The target is PurS, a subunit of bacterial phosphoribosylformylglycinamidine synthase.

Target sequence: MKARVHVSLKTGVLDPQGKAIGLTLANLGFTGLGEVRQGKLIELELTEDDAEAARKSVEEMCEKLLANTVIENYAIEFEDD

Starting nanobody, numbered sequentially along its chain: DVQLVESGGGLVHPGGSLRLSCAASGRTSRILVMGWFRQAPGKDREFVAAIHWYTGRTYYADSVQGRFTISRDNDKNSVYLQMNSLKPEDTAVYYCAARRVLRSEPYELDYNYWGRGTQVTVSS

Predicted structure:
Amino acid sequence: MKARVHVSLKTGVLDPQGKAIGLTLANLGFTGLGEVRQGKLIELELTEDDAEAARKSVEEMCEKLLANTVIENYAIEFEDD
Amino acid sequence: DVQLVESGGGLVHPGGSLRLSCAASGRTSRILVMGWFRQAPGKDREFVAAIHWYTGRTYYADSVQGRFTISRDNDKNSVYLQMNSLKPEDTAVYYCAARRVLRSEPYELDYNYWGRGTQVTVSS
Repeated sequence: MKARVHVSLKTGVLDPQGKAIGLTLANLGFTGLGEVRQGKLIELELTEDDAEAARKSVEEMCEKLLANTVIENYAIEFEDD
Repeated sequence: DVQLVESGGGLVHPGGSLRLSCAASGRTSRILVMGWFRQAPGKDREFVAAIHWYTGRTYYADSVQGRFTISRDNDKNSVYLQMNSLKPEDTAVYYCAARRVLRSEPYELDYNYWGRGTQVTVSS
């Protein structure tokens, strides 16, 4: 079973790399662009046979390591099969 | 393919209690979060409470914190909202919702599945 974890900064947290990307896109001539914010996608290959236990474990991985929950949010999606 | 059915709404005096139930059926193994939202006449739908299905983590709107309790029964694929110390401002249609994506904060309206709602009226 695979899980996809999307990690992003919370609203209001400074994103210097997102800002730099936005400025560079404007310098390259792209218009119609508002705020740019960057995040991470972490893909997990899960070997746990118990699907319920696997889903619980990924949430705990996010809380303990994959996201800094003081400044970041996470979203978890599981692939079927 | 997931169906949500709310029950338990009704009329109650201020200070009273009600317990809402939401039963999920269909492909419920895809559900990661269940929650309750409400909509009062002339207002936007708002978050009330949510529970992460597998860990049991719970979240509450500030306006209901300490008065409402969300719980789950995995065997019945059901969630419950125990509403105590009800106030006239709690009057609304209460909607059960379920999501296939687990977000660290469950406040957004982008839930995949919604029930038809149950009316809660708090009046003297």

All structures here are modeled, and every effect on binding is a prediction drawn from them.

The first design combines T55D, R103L and S104R. In CDR2, Thr55 packs against the target's helical Lys56 and Glu59 and hydrogen-bonds to Glu59. In CDR3, Arg103 grazes target strand residues Tyr74 and Ala75, while Ser104 hydrogen-bonds to Asn73 and the Tyr74 backbone. Predicted affinity is much lower, with no reliable pose. Aspartate may repel Glu59 and arginine may crowd the strand, but the effects cannot be separated.

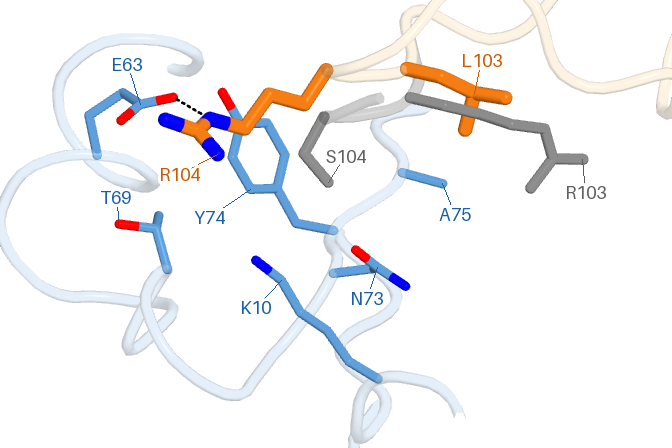
S104R and R103L near target Asn73, Tyr74 and Ala75, with old side chains gray, new ones orange and target residues blue. Here and below, any dashes link polar atoms that lie close in one sampled model; only those that persist from model to model count as bonds in the text.

T55S alone, again on the starting sequence, removes a methyl group from the threonine lying against target Lys56 and Glu59. This is predicted to diminish binding sharply, and the binder's placement becomes uncertain. Serine keeps the hydroxyl, so lost packing may matter here, though the contacts hardly explain so large an effect.

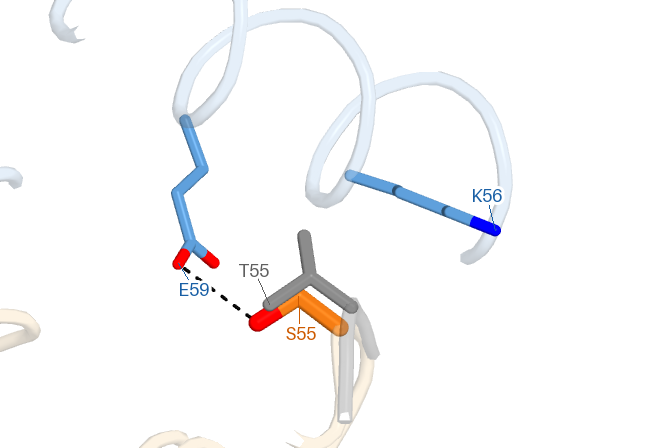
T55S beside target Lys56 and Glu59.

The next design carries V101N, L102A and S104R in CDR3. Val101 rests on target Glu77. Leu102 packs against Glu59, Tyr74 and Ile76 and pairs its backbone with Ile76, as Ser104 does with Tyr74. By the model, this design is far less likely to bind and has no settled pose. Alanine plausibly leaves a gap between the target's helix and strand, although the other substitutions may contribute.

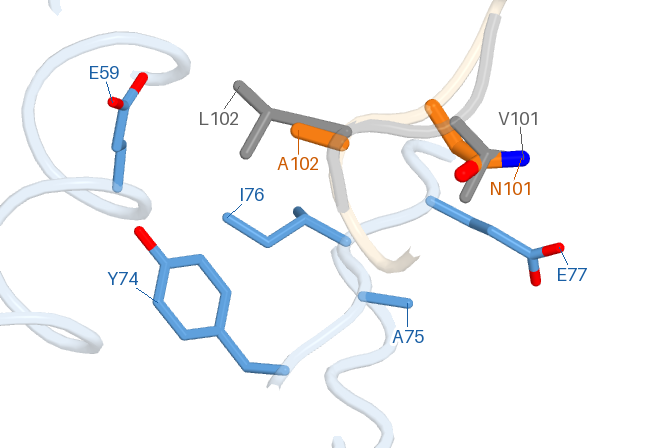
L102A and V101N near target Glu59, Ile76 and Glu77.

T55Y, V101I and L102R enlarge the residues touching target Lys56 and Glu59, Glu77, and the Tyr74–Ile76 patch, respectively. Together they are predicted to destabilize the complex severely. No dependable contacts emerge, but a charged arginine may be a poor replacement for leucine on a largely nonpolar patch.

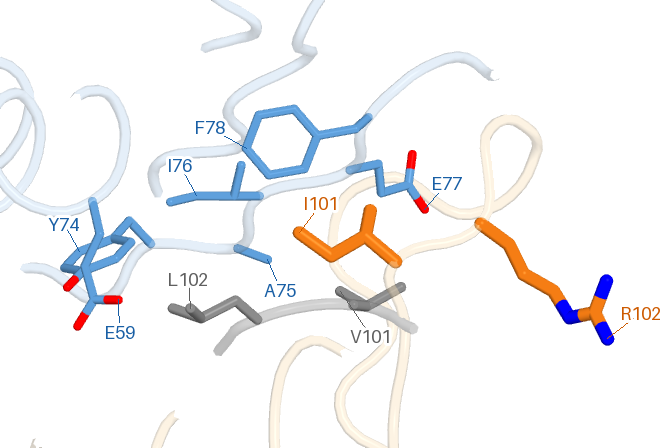
L102R and V101I near target Tyr74, Ile76 and Glu77.

R30S and L32N in CDR1 are tested with V101I. Arg30 forms a salt bridge with target Asp80, Leu32 packs on Phe78, and Val101 on Glu77. The combination is predicted to boost binding and becomes the best design so far. Asn32 retains the Phe78 contact and adds a hydrogen bond to target Arg55, which Ser30 only brushes, while Ile101 stays on Glu77. The new bond may help offset the lost salt bridge and the lost packing of binder Tyr54 on Lys56 and Leu102 on Tyr74, but no substitution is isolated.

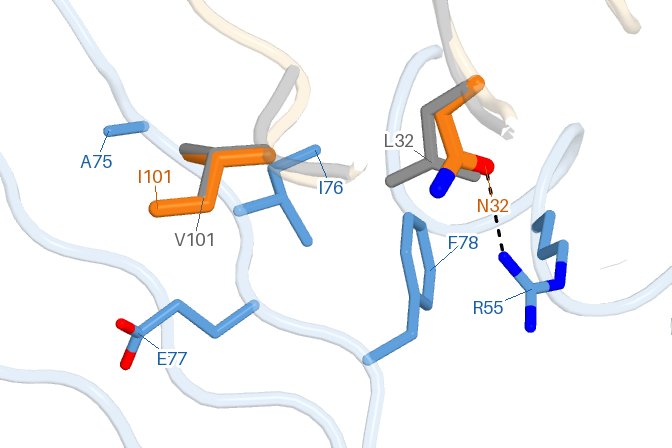
L32N and V101I with target Arg55, Glu77 and Phe78.

On this new background, S104Y replaces the serine that packs on target Tyr74 and hydrogen-bonds to its backbone and to Asn73. Predicted affinity falls steeply, and the model cannot place the binder with confidence. A ring probably does not fit where a short hydroxyl side chain sits tight against the strand.

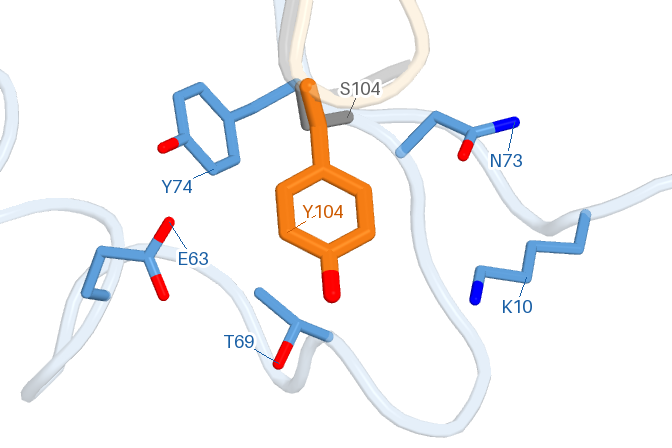
S104Y beside target Asn73 and Tyr74.

N32Y, Y54G and L102I come next. Asn32 touches target Arg55 and Phe78, Tyr54 in CDR2 lies on Glu52 and Arg55, and Leu102 contacts Glu59 and Ile76. The design is much less likely to bind, by the model, and lacks a credible pose. Glycine removes the ring that covers the helix, and the other changes may disturb the Arg55 bond and the fit at Ile76.

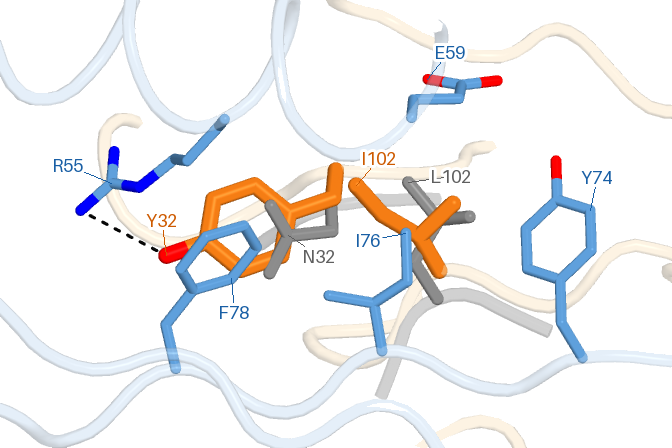
L102I and N32Y near target Arg55, Ile76 and Phe78.

Another design joins S29D, T55A and S104G. Ser29 in CDR1 lightly touches target Arg55, Thr55 hydrogen-bonds to Glu59, and Ser104 to Asn73 and Tyr74. A large loss of binding is predicted, with no well-defined complex. Removing the hydroxyls at 55 and 104 probably weakens the hold on both helix and strand.

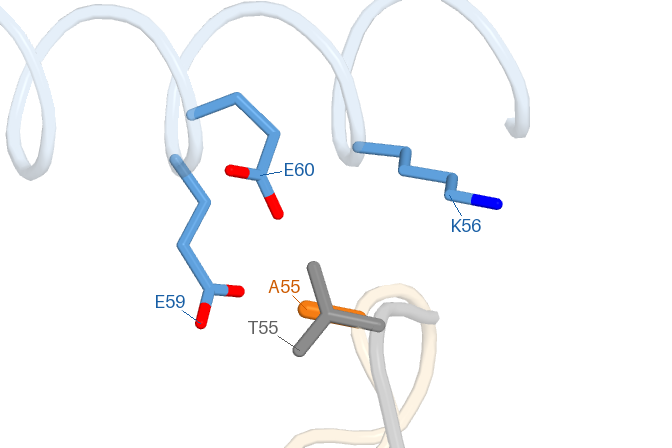
T55A near target Lys56, Glu59 and Glu60.

Y54R, R57K and S104G alter the ring on target Glu52 and Arg55, the CDR2 arginine that forms salt bridges with Glu59 and Glu60 and packs on Glu63, and the serine at Tyr74. Predicted affinity is far lower, and the pose is unresolved. Arginine at 54 might be repelled by target Arg55, lysine may not reproduce the bonding geometry of Arg57, and glycine lacks a hydroxyl.

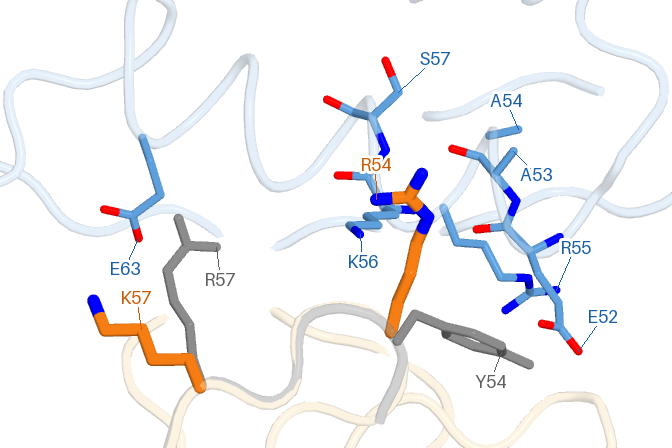
Y54R and R57K near target Glu52, Arg55 and Glu63.

E105R reverses the charge of a CDR3 glutamate that forms a salt bridge with the target's loop residue Lys10 and packs on Asn73. This substitution is predicted to destabilize the complex greatly, leaving no trustworthy pose. Attraction to Lys10 presumably turns into repulsion.

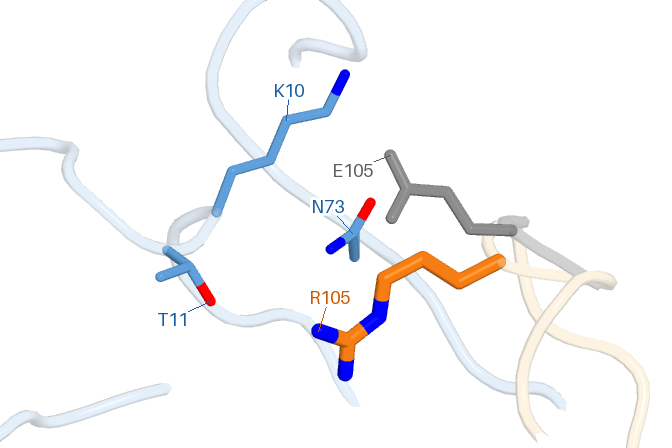
E105R near target Lys10 and Asn73.

T55H puts an imidazole in place of the threonine that touches target Lys56 and hydrogen-bonds to Glu59. Predicted affinity is lower, so the threonine stays. His55 still packs on Lys56 and Glu59, but it also reaches Glu60 and hydrogen-bonds there instead. The bond to Glu59 may be the more useful one, and a short side chain seems better placed to make it.

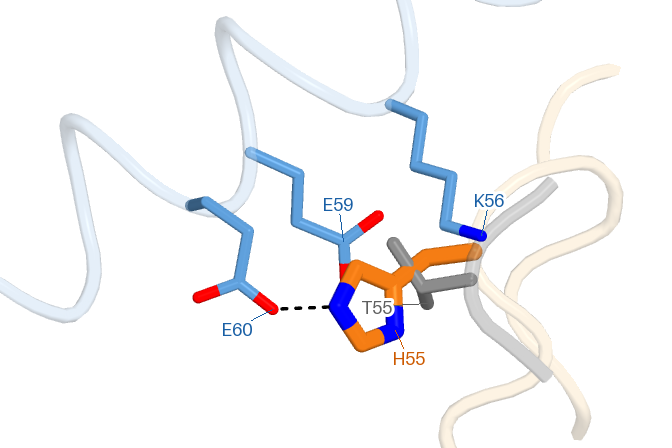
T55H with target Lys56, Glu59 and Glu60.

I101K, L102M and R103Q change consecutive CDR3 residues. Ile101 lies on target Glu77, Leu102 on Glu59 and Ile76, and Arg103 skims Tyr74 and Ala75. The set is predicted to diminish binding strongly and yields no reliable pose. Although lysine could pair with Glu77, these flexible side chains may fit the strand less well than branched aliphatic ones.

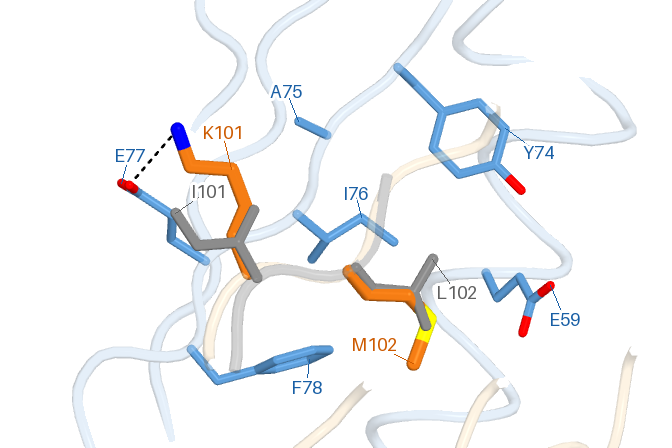
L102M and I101K near target Glu59, Ile76 and Glu77.

H52A, I101F and L102N affect the CDR2 histidine that packs on and hydrogen-bonds to target Glu59, along with the residues on Glu77 and Ile76. By the model, binding becomes far less likely, and no clear arrangement emerges. Alanine cannot keep the Glu59 bond, and polar asparagine probably suits Ile76 poorly.

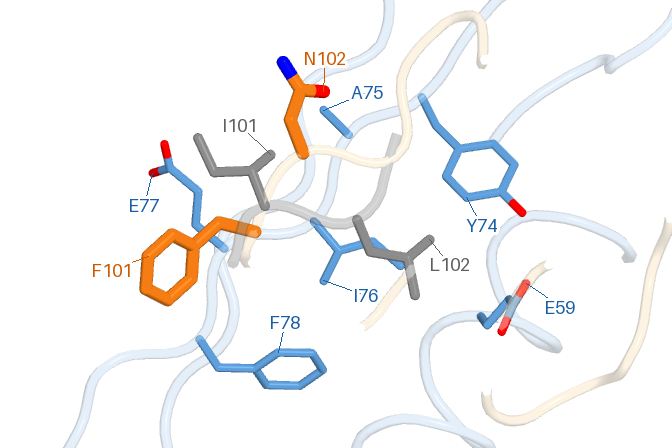
L102N and I101F near target Glu59, Ile76 and Glu77.

E105K places lysine at the position that pairs with target Lys10 and touches Asn73. Predicted affinity drops sharply, without a dependable pose. The agreement with E105R suggests that positive charge beside Lys10, or loss of the salt bridge, matters more than side-chain shape.

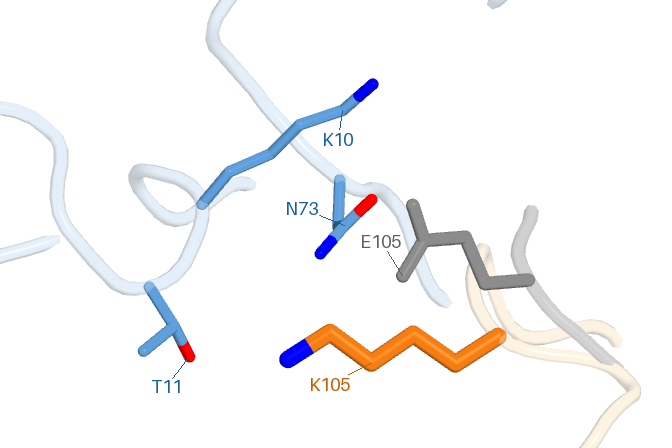
E105K near target Lys10 and Asn73.

S29D, T55S and E108G are then combined. Ser29 grazes target Arg55, Thr55 contacts Lys56 and Glu59, and Glu108 in CDR3 has no persistent target contact. The substitutions are predicted to stabilize the complex, and all carry forward in the best design so far. Ser55 keeps the Glu59 hydrogen bond without threonine's packing, Asp29 sits near the like-charged target Asp80, and Gly108 makes no lasting contact. These contacts do not explain the gain. Since T55S alone was strongly unfavorable in the starting sequence, its effect apparently depends on the surrounding residues.

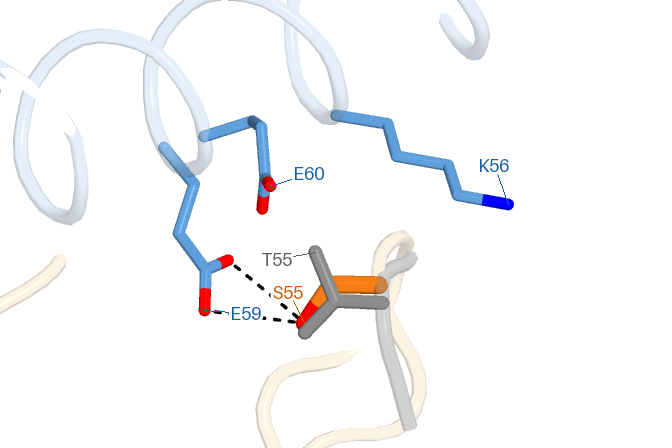
T55S with target Lys56, Glu59 and Glu60.

From that design, D29L, S104T and E105G replace the aspartate near target Asp80, the serine bonded to Asn73 and Tyr74, and the glutamate paired with Lys10. Predicted affinity is much lower, and the binder's position is uncertain. Any relief of repulsion at Asp80 is probably outweighed by losing the salt bridge or adding a methyl group against the strand.

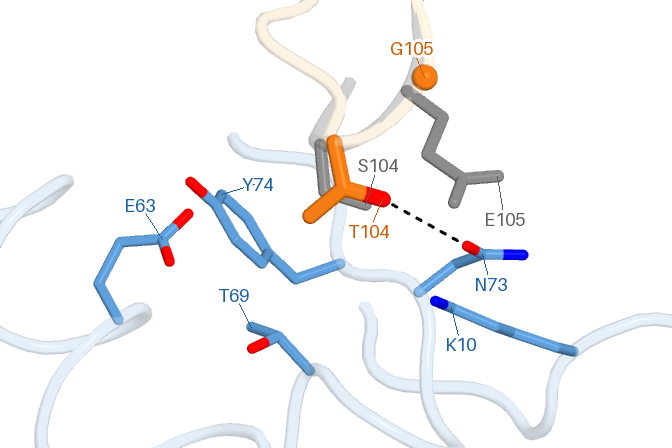
S104T and E105G near target Lys10, Asn73 and Tyr74.

H52N, I101L and S104G change the histidine bonded to target Glu59, the isoleucine on Glu77 and the serine at Asn73 and Tyr74. They are predicted to destabilize the complex heavily, with no convincing pose. Glycine again removes the hydroxyl at 104, and asparagine may not match histidine's reach, though neither is tested alone.

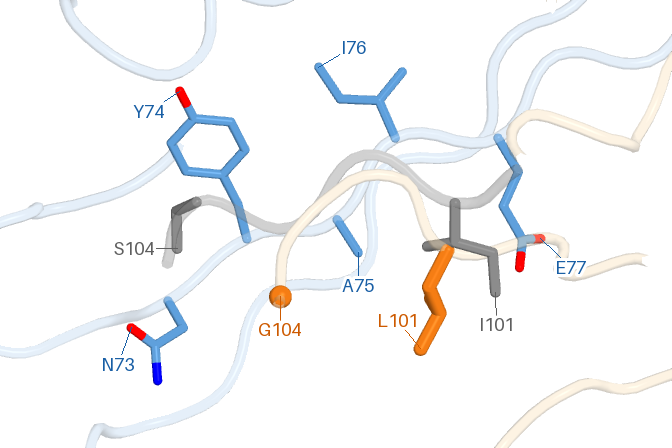
I101L and S104G along target Asn73 to Glu77.

N32F, Y54R and R57G replace residues that contact target Arg55 and Phe78, Glu52 and Arg55, and Glu59 and Glu63, respectively. The model rates this design far less likely to bind and finds no consistent pose. The side-chain hydrogen bond to Arg55 and the salt bridge to Glu59 can no longer form, which plausibly accounts for part of the loss.

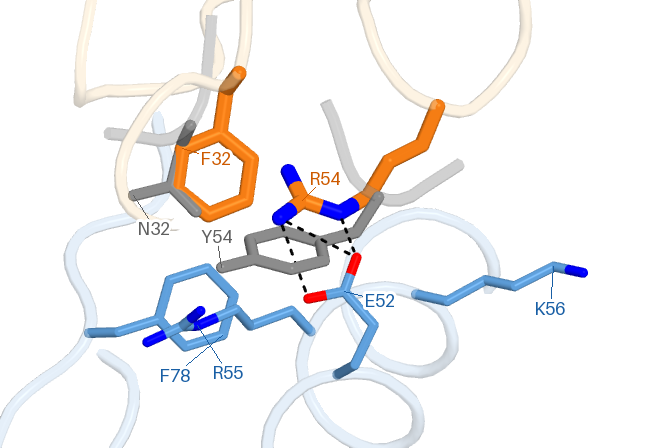
Y54R and N32F near target Glu52, Arg55 and Phe78.

R99N changes a CDR3 arginine that has no steady contact with the target. It is predicted to boost binding and is retained. Asn99 also stays clear of the target, but binder Arg103 now packs on Ala75, and Ile101 leaves Glu77 and rests on Ala75. The effect is probably indirect, perhaps through a shift in the loop's shape.

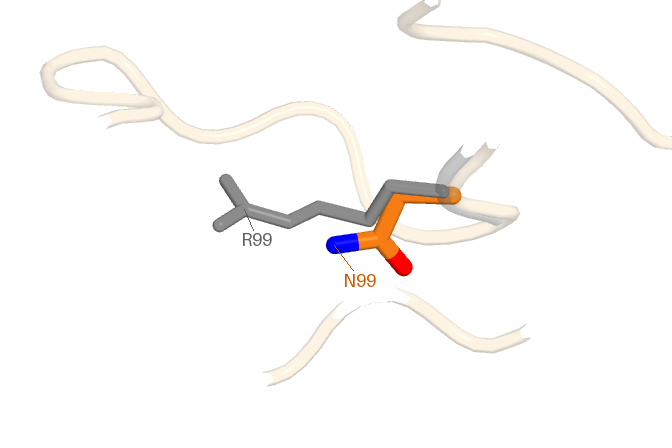
R99N, with no target residue close enough to be drawn.

The best design overall carries S29D, R30S, L32N, T55S, R99N, V101I and E108G. Its predicted affinity is much higher than that of the starting nanobody, and the modeled interface is moderately confident.

Final sequence: DVQLVESGGGLVHPGGSLRLSCAASGRTDSINVMGWFRQAPGKDREFVAAIHWYSGRTYYADSVQGRFTISRDNDKNSVYLQMNSLKPEDTAVYYCAANRILRSEPYGLDYNYWGRGTQVTVSS

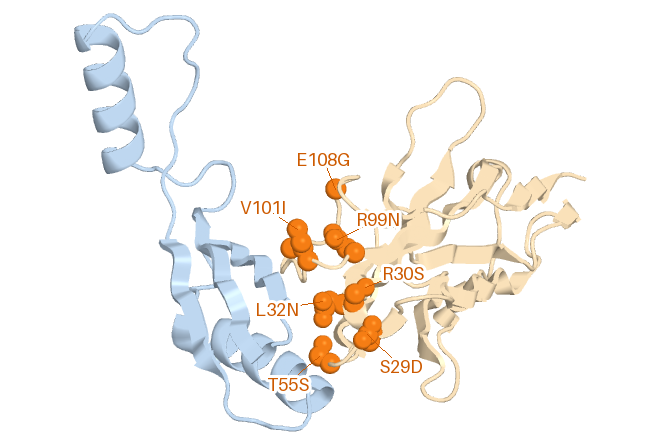
The final complex, with the target pale blue, the binder pale orange and side chains that differ from the start as orange spheres.

The predictions favor a binder that holds both the target's helix and its neighboring strand. On the strand, they favor leucine at 102 against Ile76 and serine at 104 against Asn73 and Tyr74, both pairing backbone to backbone, with a branched aliphatic residue at 101 and glutamate at 105 for the target's Lys10. On the helix, they favor surrounding Glu59 with His52, a small hydroxyl residue at 55 and Arg57, while Tyr54 covers Glu52 and Arg55. Asparagine at 32 can reach both Arg55 and Phe78. Support for positions 32, 52, 54, 57, 101 and 102 comes only from combined substitutions, and the choice of serine or threonine at 55 depends on context. The predictions argue most directly against positive charge at 105 and bulky side chains at 104 or 55, and they leave room for gains at loop positions outside the contact surface, such as 99.